# Design review of a minibinder against a Xanthomonas RES domain-containing protein

The target was a RES domain-containing protein from Xanthomonas.

Target sequence: MTVIEIFPSAGVGLVKLGMSRAEVHAVMGAPSTSFRKVPTSAYPTDAWHHNGFQVFYGGIEPSVEFIELSANCGFEVLCLGQRVFSTPASRLVEKFLAVTPFDSFDKELGYSYVFPALELALWRPDMEEPQGEYFSTVDIGCVGYFSRKIPAESTGET

Starting binder sequence: MTDEEYLKKANKAAGKIQNGEEDPDVLEVFYEILEIEDFEPYLKSILRAARFMNEEDREELLSLIR

A model of the two together, with the target as the first chain:
């Protein structure tokens, strides 16, 4: 299985936050599909690997602001030395907590863990084992994507 | 049904769709949630699931959020 690395707040593999759509297509090739996240989205989302690698664009001259990887993306996904989708969820959270706290006020806490200093979020469909043993998605945002919406108190009180 | 039970149901259904289980009873979970007066707490799970739906199901579901 091909390895791909997440660089928090910066990119995933050859795709960098801040790239134009043309630059993304140059490194990724034509997307398998494109769709609007909501009907009013100004720019389509590009997807590869059965929607397991999704790139979202925003801003006036649209650029990559958000990337979502799913466990079915066909890559071994690494972040901060950890195998994101094959490390047990509790252990992965412990490893990331050793670096920075998560948002303790997240309404989906347990299913979702948002790490504002990394501009990164983890999600799983179930909190109970065995179904909740691994995360199913990881989200990577540009600087401020998650952190500008989260008060410092929610993460600094660990 | 409680808020916690709806959240659990929504996240579980999103996981099923992510894994290719796009049966009518799985989709019905989201239509039921969208009938709740305050469905905003579940919107993140709905949009997550929509990203894995086929185009027809996604368009139908998202049309109800406007």
């Amino acid at each position: 299985m091909t390895v791909i690395e997440i660089f928090p707040s910066a990119g995933v593999g050859l795709v960098k936050l801040g790239m134009s759509r043309a630059e993304v297509h140059a490194v990724m090739g034509a997307p398998s599909t494109s769709f609007r996240k909501v009907p009013t989205s100004a720019y389509p989302t590009d997807a590869w690997h059965h929607n397991g690698f999704q790139v979202f664009y925003g801003g006036i001259e649209p650029s990559v602001e958000f990337i979502e990887l799913s466990a079915n993306c066909g890559f071994e996904v690494l972040c901060l030395g950890q195998r994101v989708f094959s490390t047990p969820a509790s252990r992965l959270v412990e490893k990331f907590l050793a670096v920075t706290p998560f948002d303790s006020f997240d309404k989906e806490l347990g299913y979702s863990y948002v790490f504002p200093a990394l501009e990164l979020a983890l999600w799983r469909p179930d909190m109970e084992e065995p179904q909740g043993e691994y995360f199913s998605t990881v989200d990577i945002g540009c600087v401020g994507y998650f952190s500008r919406k989260i008060p410092a108190e929610s993460t600094g009180e660990t | 049904m409680t808020d916690e039970e709806y959240l659990k149901k929504a996240n579980k259904a999103a996981g099923k769709i992510q894994n290719g289980e796009e049966d009518p009873d799985v989709l019905e979970v989201f239509y039921e949630i969208l009938e709740i007066e305050d469905f905003e707490p579940y919107l993140k799970s709905i949009l997550r699931a929509a990203r894995f739906m086929n185009e027809e199901d996604r368009e139908e579901l998202l049309s109800l959020i406007r």

All structures and binding outcomes described here were predicted by computation, and none was measured.

## 1. I65Y

The binder's Ile65, in a loop near its C-terminus, had no lasting contact with the target. As for I65Y, the mutant was predicted to bind about as well as the starting design. Tyrosine found no steady partner either, so the position probably lay too far from the interface to matter. The swap was not kept.

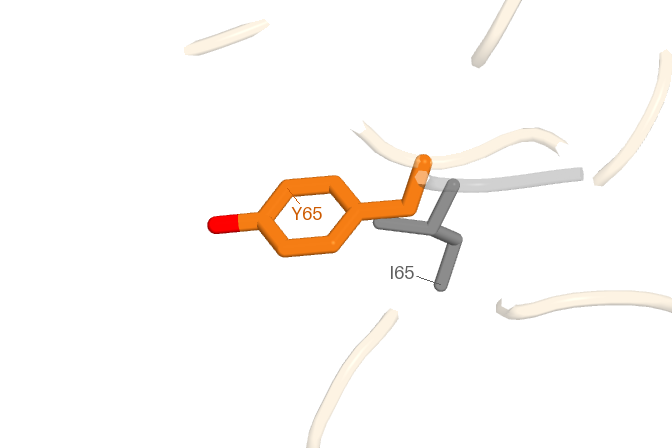
The I65Y swap, with the old side chain in gray and the new in orange; target residues, blue in other close-ups, are too distant to appear. Dashes in these pictures mark polar contacts in a single prediction; some don't hold up in repeat predictions, and the text doesn't count them.

## 2. N11L and A14L

On the binder's first helix, Asn11 lay against target Tyr111, Trp123 and Pro125 and hydrogen-bonded to the tryptophan, which Ala14 also touched. With N11L and A14L, the binder's predicted hold on the target loosened sharply. The mutant could not be placed reliably. A lost hydrogen bond or crowding around Trp123 could have been responsible, but neither swap was tested alone.

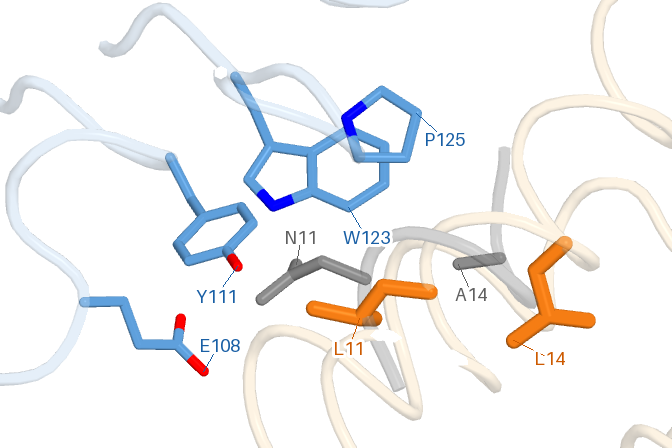
N11L and A14L beside target Glu108, Tyr111, Trp123 and Pro125.

## 3. R48F and R66H

Arg48, on the binder's third helix, formed a salt bridge with target Glu108 and leaned on Trp123, while the terminal Arg66 touched target Pro39. In the computational screen, R48F with R66H was predicted to weaken binding greatly. No trustworthy arrangement of the complex emerged. Removing a positive charge beside an acidic residue was a plausible cause, though the paired swaps left the blame unsettled.

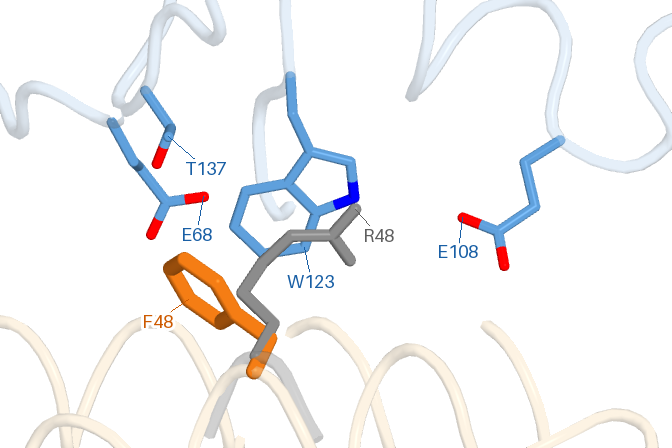
R48F among target Glu68, Glu108, Trp123 and Thr137.

## 4. K8W and K12V

In the binder's first helix, Lys8 made a salt bridge with target Glu128, and the backbone of Lys12 hydrogen-bonded to that of target Pro125. With K8W and K12V in place, computed binding fell steeply. The binding geometry was too uncertain to read. Hydrophobic side chains may have suited this acidic target loop poorly, and valine is also a weak helix former.

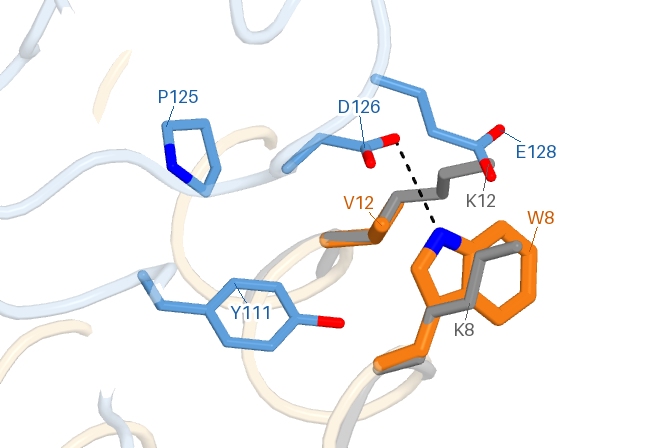
K8W and K12V near target Tyr111, Pro125, Asp126 and Glu128.

## 5. R48I

This swap changed only binder Arg48, the partner of target Glu108 and Trp123. As for R48I, the binder ended up with weaker predicted binding. Isoleucine still rested on Trp123 but could not form the salt bridge, and binder Ser45 lost its hydrogen bond to Glu108. New contacts elsewhere, with target Lys107, Ser112 and Ser136, apparently did not make up for the missing charge.

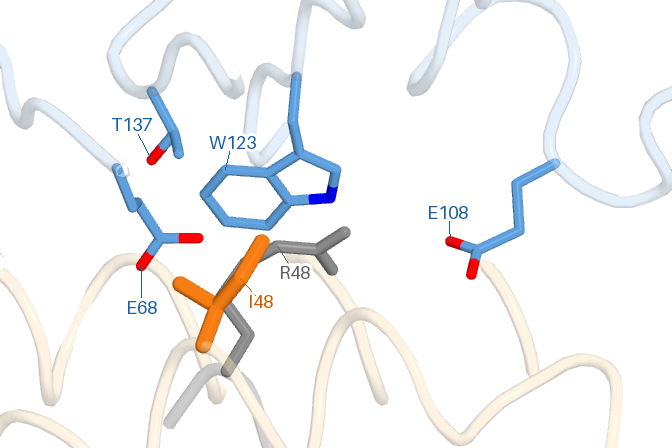
R48I with target Glu68, Glu108, Trp123 and Thr137.

## 6. G15N

Gly15, in the binder's first helix, only grazed target Trp123 and Pro125. With G15N, the modelled hold on the target became far looser. There was no dependable model of the new contacts. The absence of a side chain may have been what let the helix approach so closely, leaving no room for asparagine.

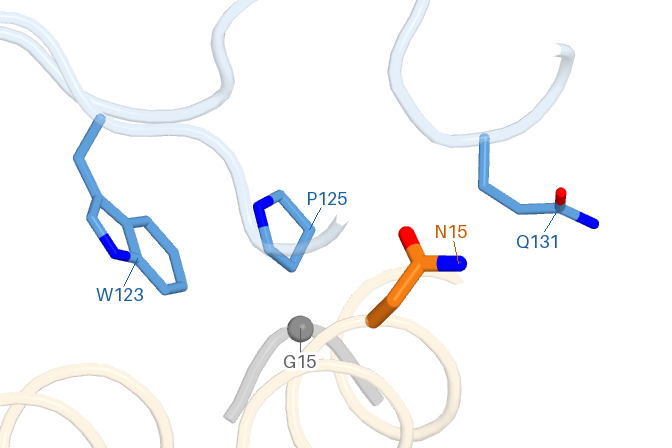
G15N beside target Trp123, Pro125 and Gln131.

## 7. L7V

Leu7, early in the binder's first helix, sat against target Glu108 and Tyr111. In the screen, L7V was predicted to leave binding essentially unchanged. Valine kept those neighbours and also touched target Lys107, suggesting that a smaller aliphatic group could cover the same patch. Leucine was retained.

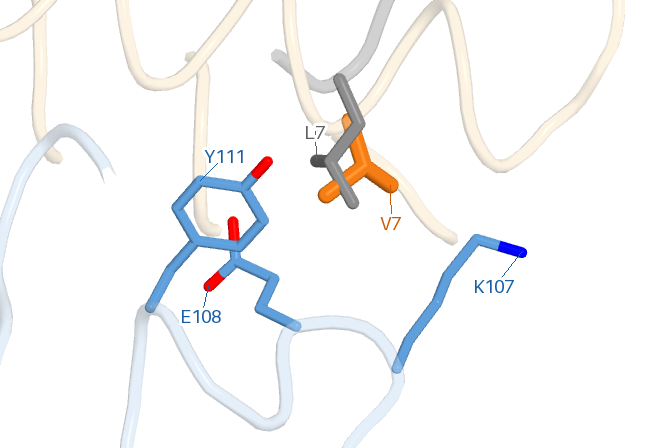
L7V against target Lys107, Glu108 and Tyr111.

## 8. L62H

Leu62, on the binder's fourth helix, rested on target Pro39. With L62H in place, predicted binding stayed about level. Histidine touched target Val38 as well as Pro39, but this peripheral contact seemed to add little, and the swap was not carried forward.

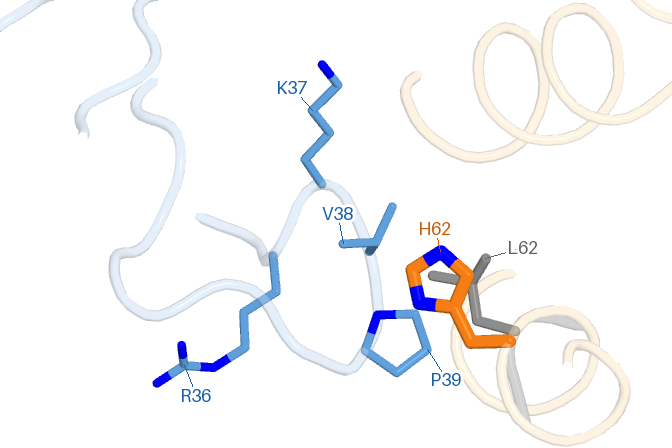
L62H along target Arg36, Lys37, Val38 and Pro39.

## 9. R48Q

Here a neutral amide replaced binder Arg48, which paired with target Glu108 and lay on Trp123. As for R48Q, the mutant was expected to bind far worse. Glutamine stayed on Trp123 and hydrogen-bonded to target Thr137, while binder Asn11 and Lys44 gained bonds to target Glu108 and Ser112, respectively. Polarity alone seemed no substitute for positive charge, although the contacts did not explain why the loss was larger than with isoleucine.

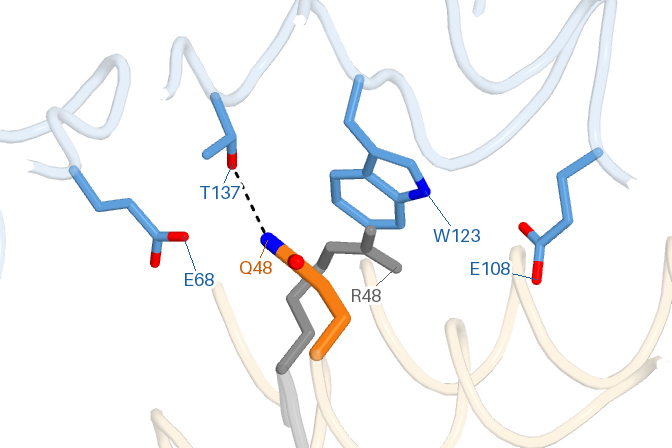
R48Q surrounded by target Glu68, Glu108, Trp123 and Thr137.

## 10. Q18E

Gln18, late in the binder's first helix, hydrogen-bonded to target Ser70 and the backbone of Ser136. With Q18E, the binder's computed hold slackened greatly. Glutamate bonded to Ser136 and made a backbone hydrogen bond with target Asn72, but the Ser70 bond disappeared, as did that between binder Ser45 and target Glu108. Glutamate lacks glutamine's side-chain donor, and partly burying its charge may have been costly.

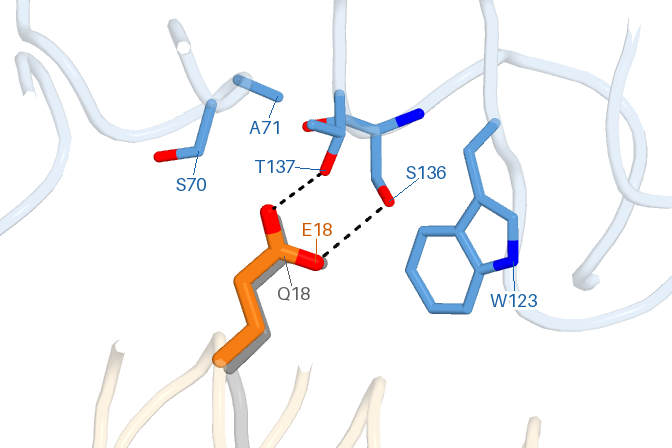
Q18E near target Ser70, Ala71, Trp123, Ser136 and Thr137.

## 11. A14G

The methyl group of binder Ala14 lay against target Trp123. The screen predicted that A14G would leave binding much as it was. Glycine only brushed the ring, which suggested that the methyl group contributed little. Alanine stayed in the design.

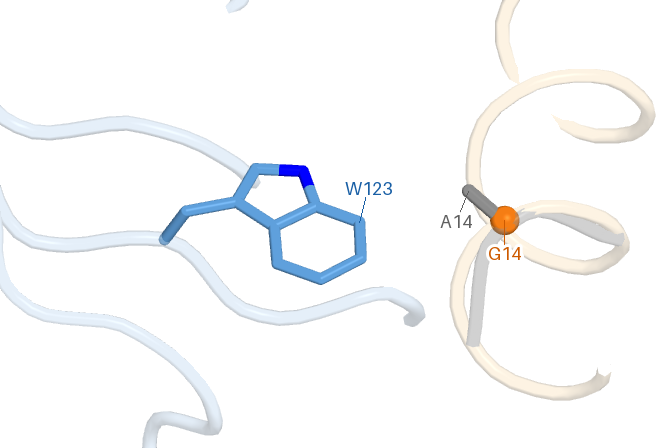
A14G next to target Trp123.

## 12. F52L

Phe52, on the binder's third helix, covered target Asn51 and Ser70. With F52L in place, predicted binding fell. Leucine made no persistent contact, probably because it lacked the reach and flat face of the ring. Binder Gln18 gained a hydrogen bond to target Ser136, but the starting sequence remained the best design so far.

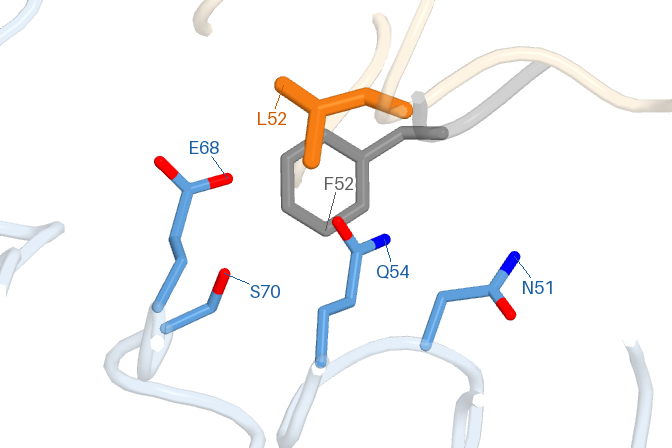
F52L facing target Asn51, Gln54, Glu68 and Ser70.

## 13. R51S

Arg51, on the binder's third helix, lay against target Phe35, Gln54 and Phe56 and made backbone hydrogen bonds with target Asn51 and Gln54. It formed a salt bridge with target Glu68, yet also sat near the like charge of target Lys37. As for R51S, the binder ended up with better predicted binding, and this mutant became the best design so far.

Serine kept the Phe35 contact and the backbone bond with Asn51, and it hydrogen-bonded to Lys37 and Gln54. Binder Leu47 also gained a backbone bond with Lys37. Turning a repulsive neighbour into a partner probably helped, even though the Glu68 bridge was gone, binder Ser45 and Arg48 let go of target Glu108, and binder Gln18 left target Ser70.

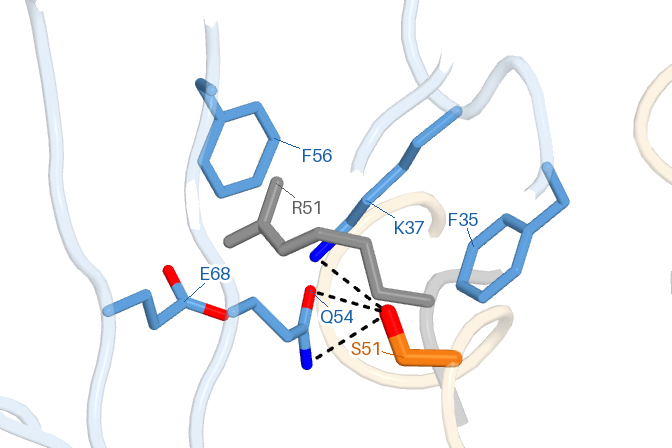
R51S among target Phe35, Lys37, Gln54, Phe56 and Glu68.

## 14. R48E

In the R51S design, binder Arg48 still leaned on target Trp123 but had no salt bridge. With R48E, the predicted hold loosened relative to the best design so far. Glutamate touched Trp123 and bonded to target Thr137, but sat close to the target's Glu68 and Asp139, making repulsion a likely cause. Binder Lys44 paired with those acids, while binder Asn11 lost its bond to Trp123 and Ala14 its contact with the ring.

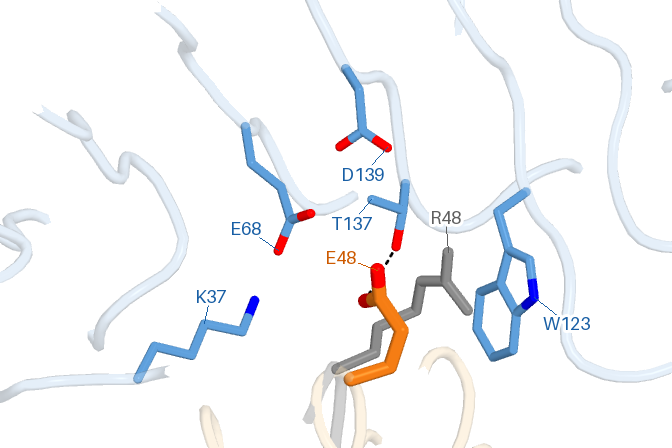
R48E with target Lys37, Glu68, Trp123, Thr137 and Asp139.

## 15. F52H and I65Y

Binder Phe52 lay over target Asn51 and Ser70, whereas Ile65 had no regular partner. In the computational screen, adding F52H and I65Y to the R51S design was predicted to weaken binding. His52 stayed on Asn51 and hydrogen-bonded to Ser70, and Tyr65 reached target Val38. However, binder Leu47 and Ser51 lost their bonds to target Lys37. That may have contributed, but the contacts did not single out either swap.

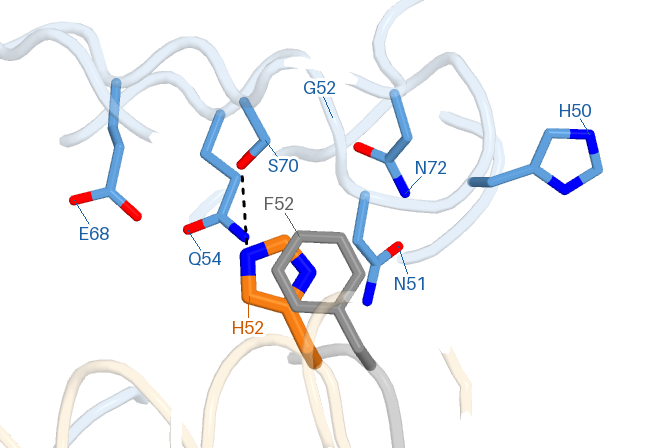
F52H near target His50, Asn51, Gln54, Ser70 and Asn72.

## 16. Q18L and K44H

In the best design so far, binder Gln18 hydrogen-bonded to target Thr137, and Lys44, on the third helix, scarcely reached target Glu108. With Q18L and K44H in place, modelled binding fell. Leu18 settled against target Trp123, His44 bonded to Glu108, and binder Ser51 lost contact with target Phe35. Giving up either the glutamine's hydrogen bonding or the lysine's charge could have accounted for the decline.

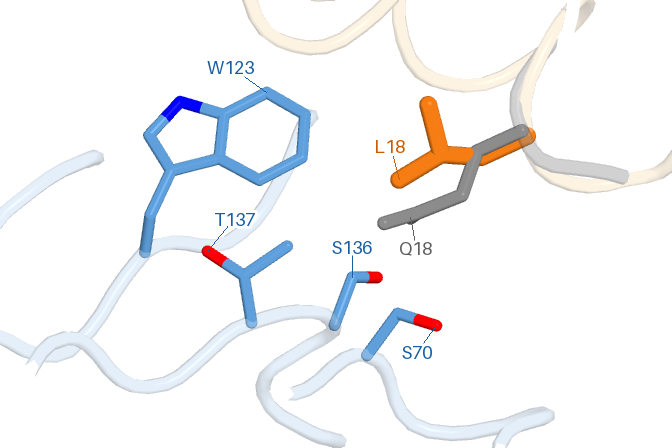
Q18L beside target Ser70, Trp123, Ser136 and Thr137.

## 17. A14T and F52H

Binder Ala14 touched target Trp123, and binder Phe52 covered target Asn51 and Ser70. As for A14T with F52H, the mutant was predicted to bind better than the R51S design, and both swaps were carried forward in the new best design so far.

Thr14 lay on Trp123, and His52 again touched Asn51 and bonded to Ser70. Binder Lys8 and Arg48 gained salt bridges with target Glu128 and Asp139, respectively, and binder Gln18 made a backbone bond with target Asn72. Binder Asn11 lost its bond to Trp123. The bonds to target Lys37 vanished as in mutant 15, so their loss alone could not explain that result. The contrast hinted that threonine helped, perhaps by adjusting how the first helix sat, but A14T was never tested alone.

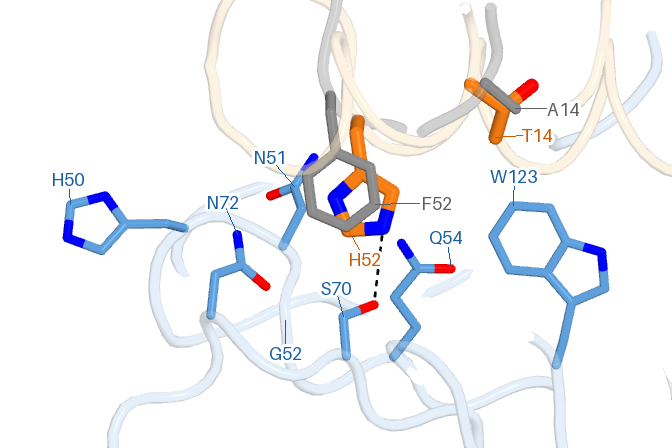
F52H and A14T with target residues including Asn51, Ser70, Asn72 and Trp123.

## 18. K44R and I65Y

Binder Lys44 made only glancing contact with target Glu108, and Ile65 still lacked a steady partner. With K44R and I65Y, the predicted hold was looser than that of the best design so far. Arg44 formed a salt bridge with target Asp106 and lay against Glu108, while Tyr65 stayed unengaged. Binder Asn11 and Gln18 even regained their bonds to target Trp123 and Ser70, so the contacts did not explain the loss.

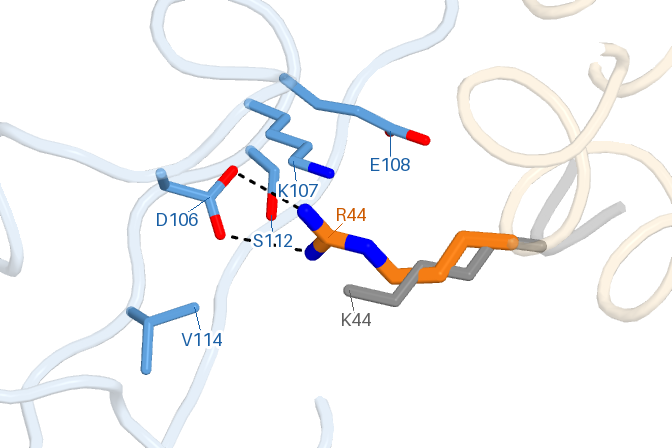
K44R near target Asp106, Lys107, Glu108, Ser112 and Val114.

## 19. K8R

Binder Lys8 formed a salt bridge with target Glu128. In the screen, K8R was predicted to leave binding roughly unchanged. Arginine lost that bridge and only skimmed target Tyr111, but binder Lys12 paired with target Asp126. One charge pair may have stood in for the other along the same acidic loop. The swap was not kept.

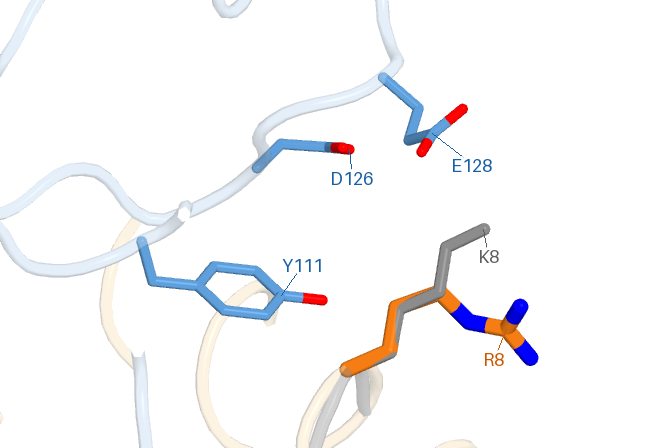
K8R beside target Tyr111, Asp126 and Glu128.

## The final design and what the target wants

The best design overall was mutant 17, carrying A14T, R51S and F52H. It was predicted to bind better than the start, and its interface was modelled with confidence.

Final binder sequence: MTDEEYLKKANKATGKIQNGEEDPDVLEVFYEILEIEDFEPYLKSILRAASHMNEEDREELLSLIR

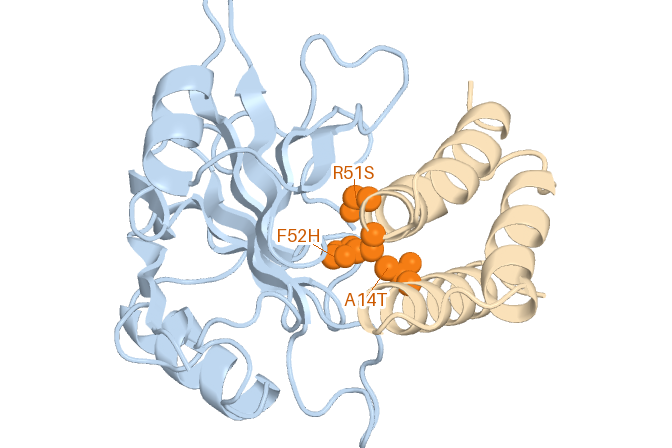
The whole final complex, with the target in pale blue, the binder in pale orange and the A14T, R51S and F52H side chains as orange spheres.

The predictions favored a first helix fitted closely against target Tyr111, Trp123 and Pro125. On the binder, that meant leucine or valine at 7, asparagine at 11, a small residue such as threonine at 14, and glycine at 15, though the evidence for Asn11 and Thr14 came only from paired swaps. Binder position 18 did best as a neutral amide, bonding to target Ser136 and Thr137. Basic residues at binder positions 8 and 12 suited the target's Asp126 and Glu128.

On the binder's third helix, the clearest preference was for arginine at 48, lying on target Trp123 within reach of acidic side chains. Serine was favored over arginine at binder position 51, beside target Phe35, Lys37 and Gln54. Binder position 52 appeared to need a ring over target Asn51 and Ser70, with histidine coming out ahead only alongside Thr14. Single swaps at binder positions 62 and 65 offered no predicted gain.

The predictions argued against a neutral or acidic residue at binder position 48, an acid at 18, added bulk at 15, and paired hydrophobic swaps along the first helix. New contacts alone were a poor guide, since several mutants gained them while their predicted binding fell.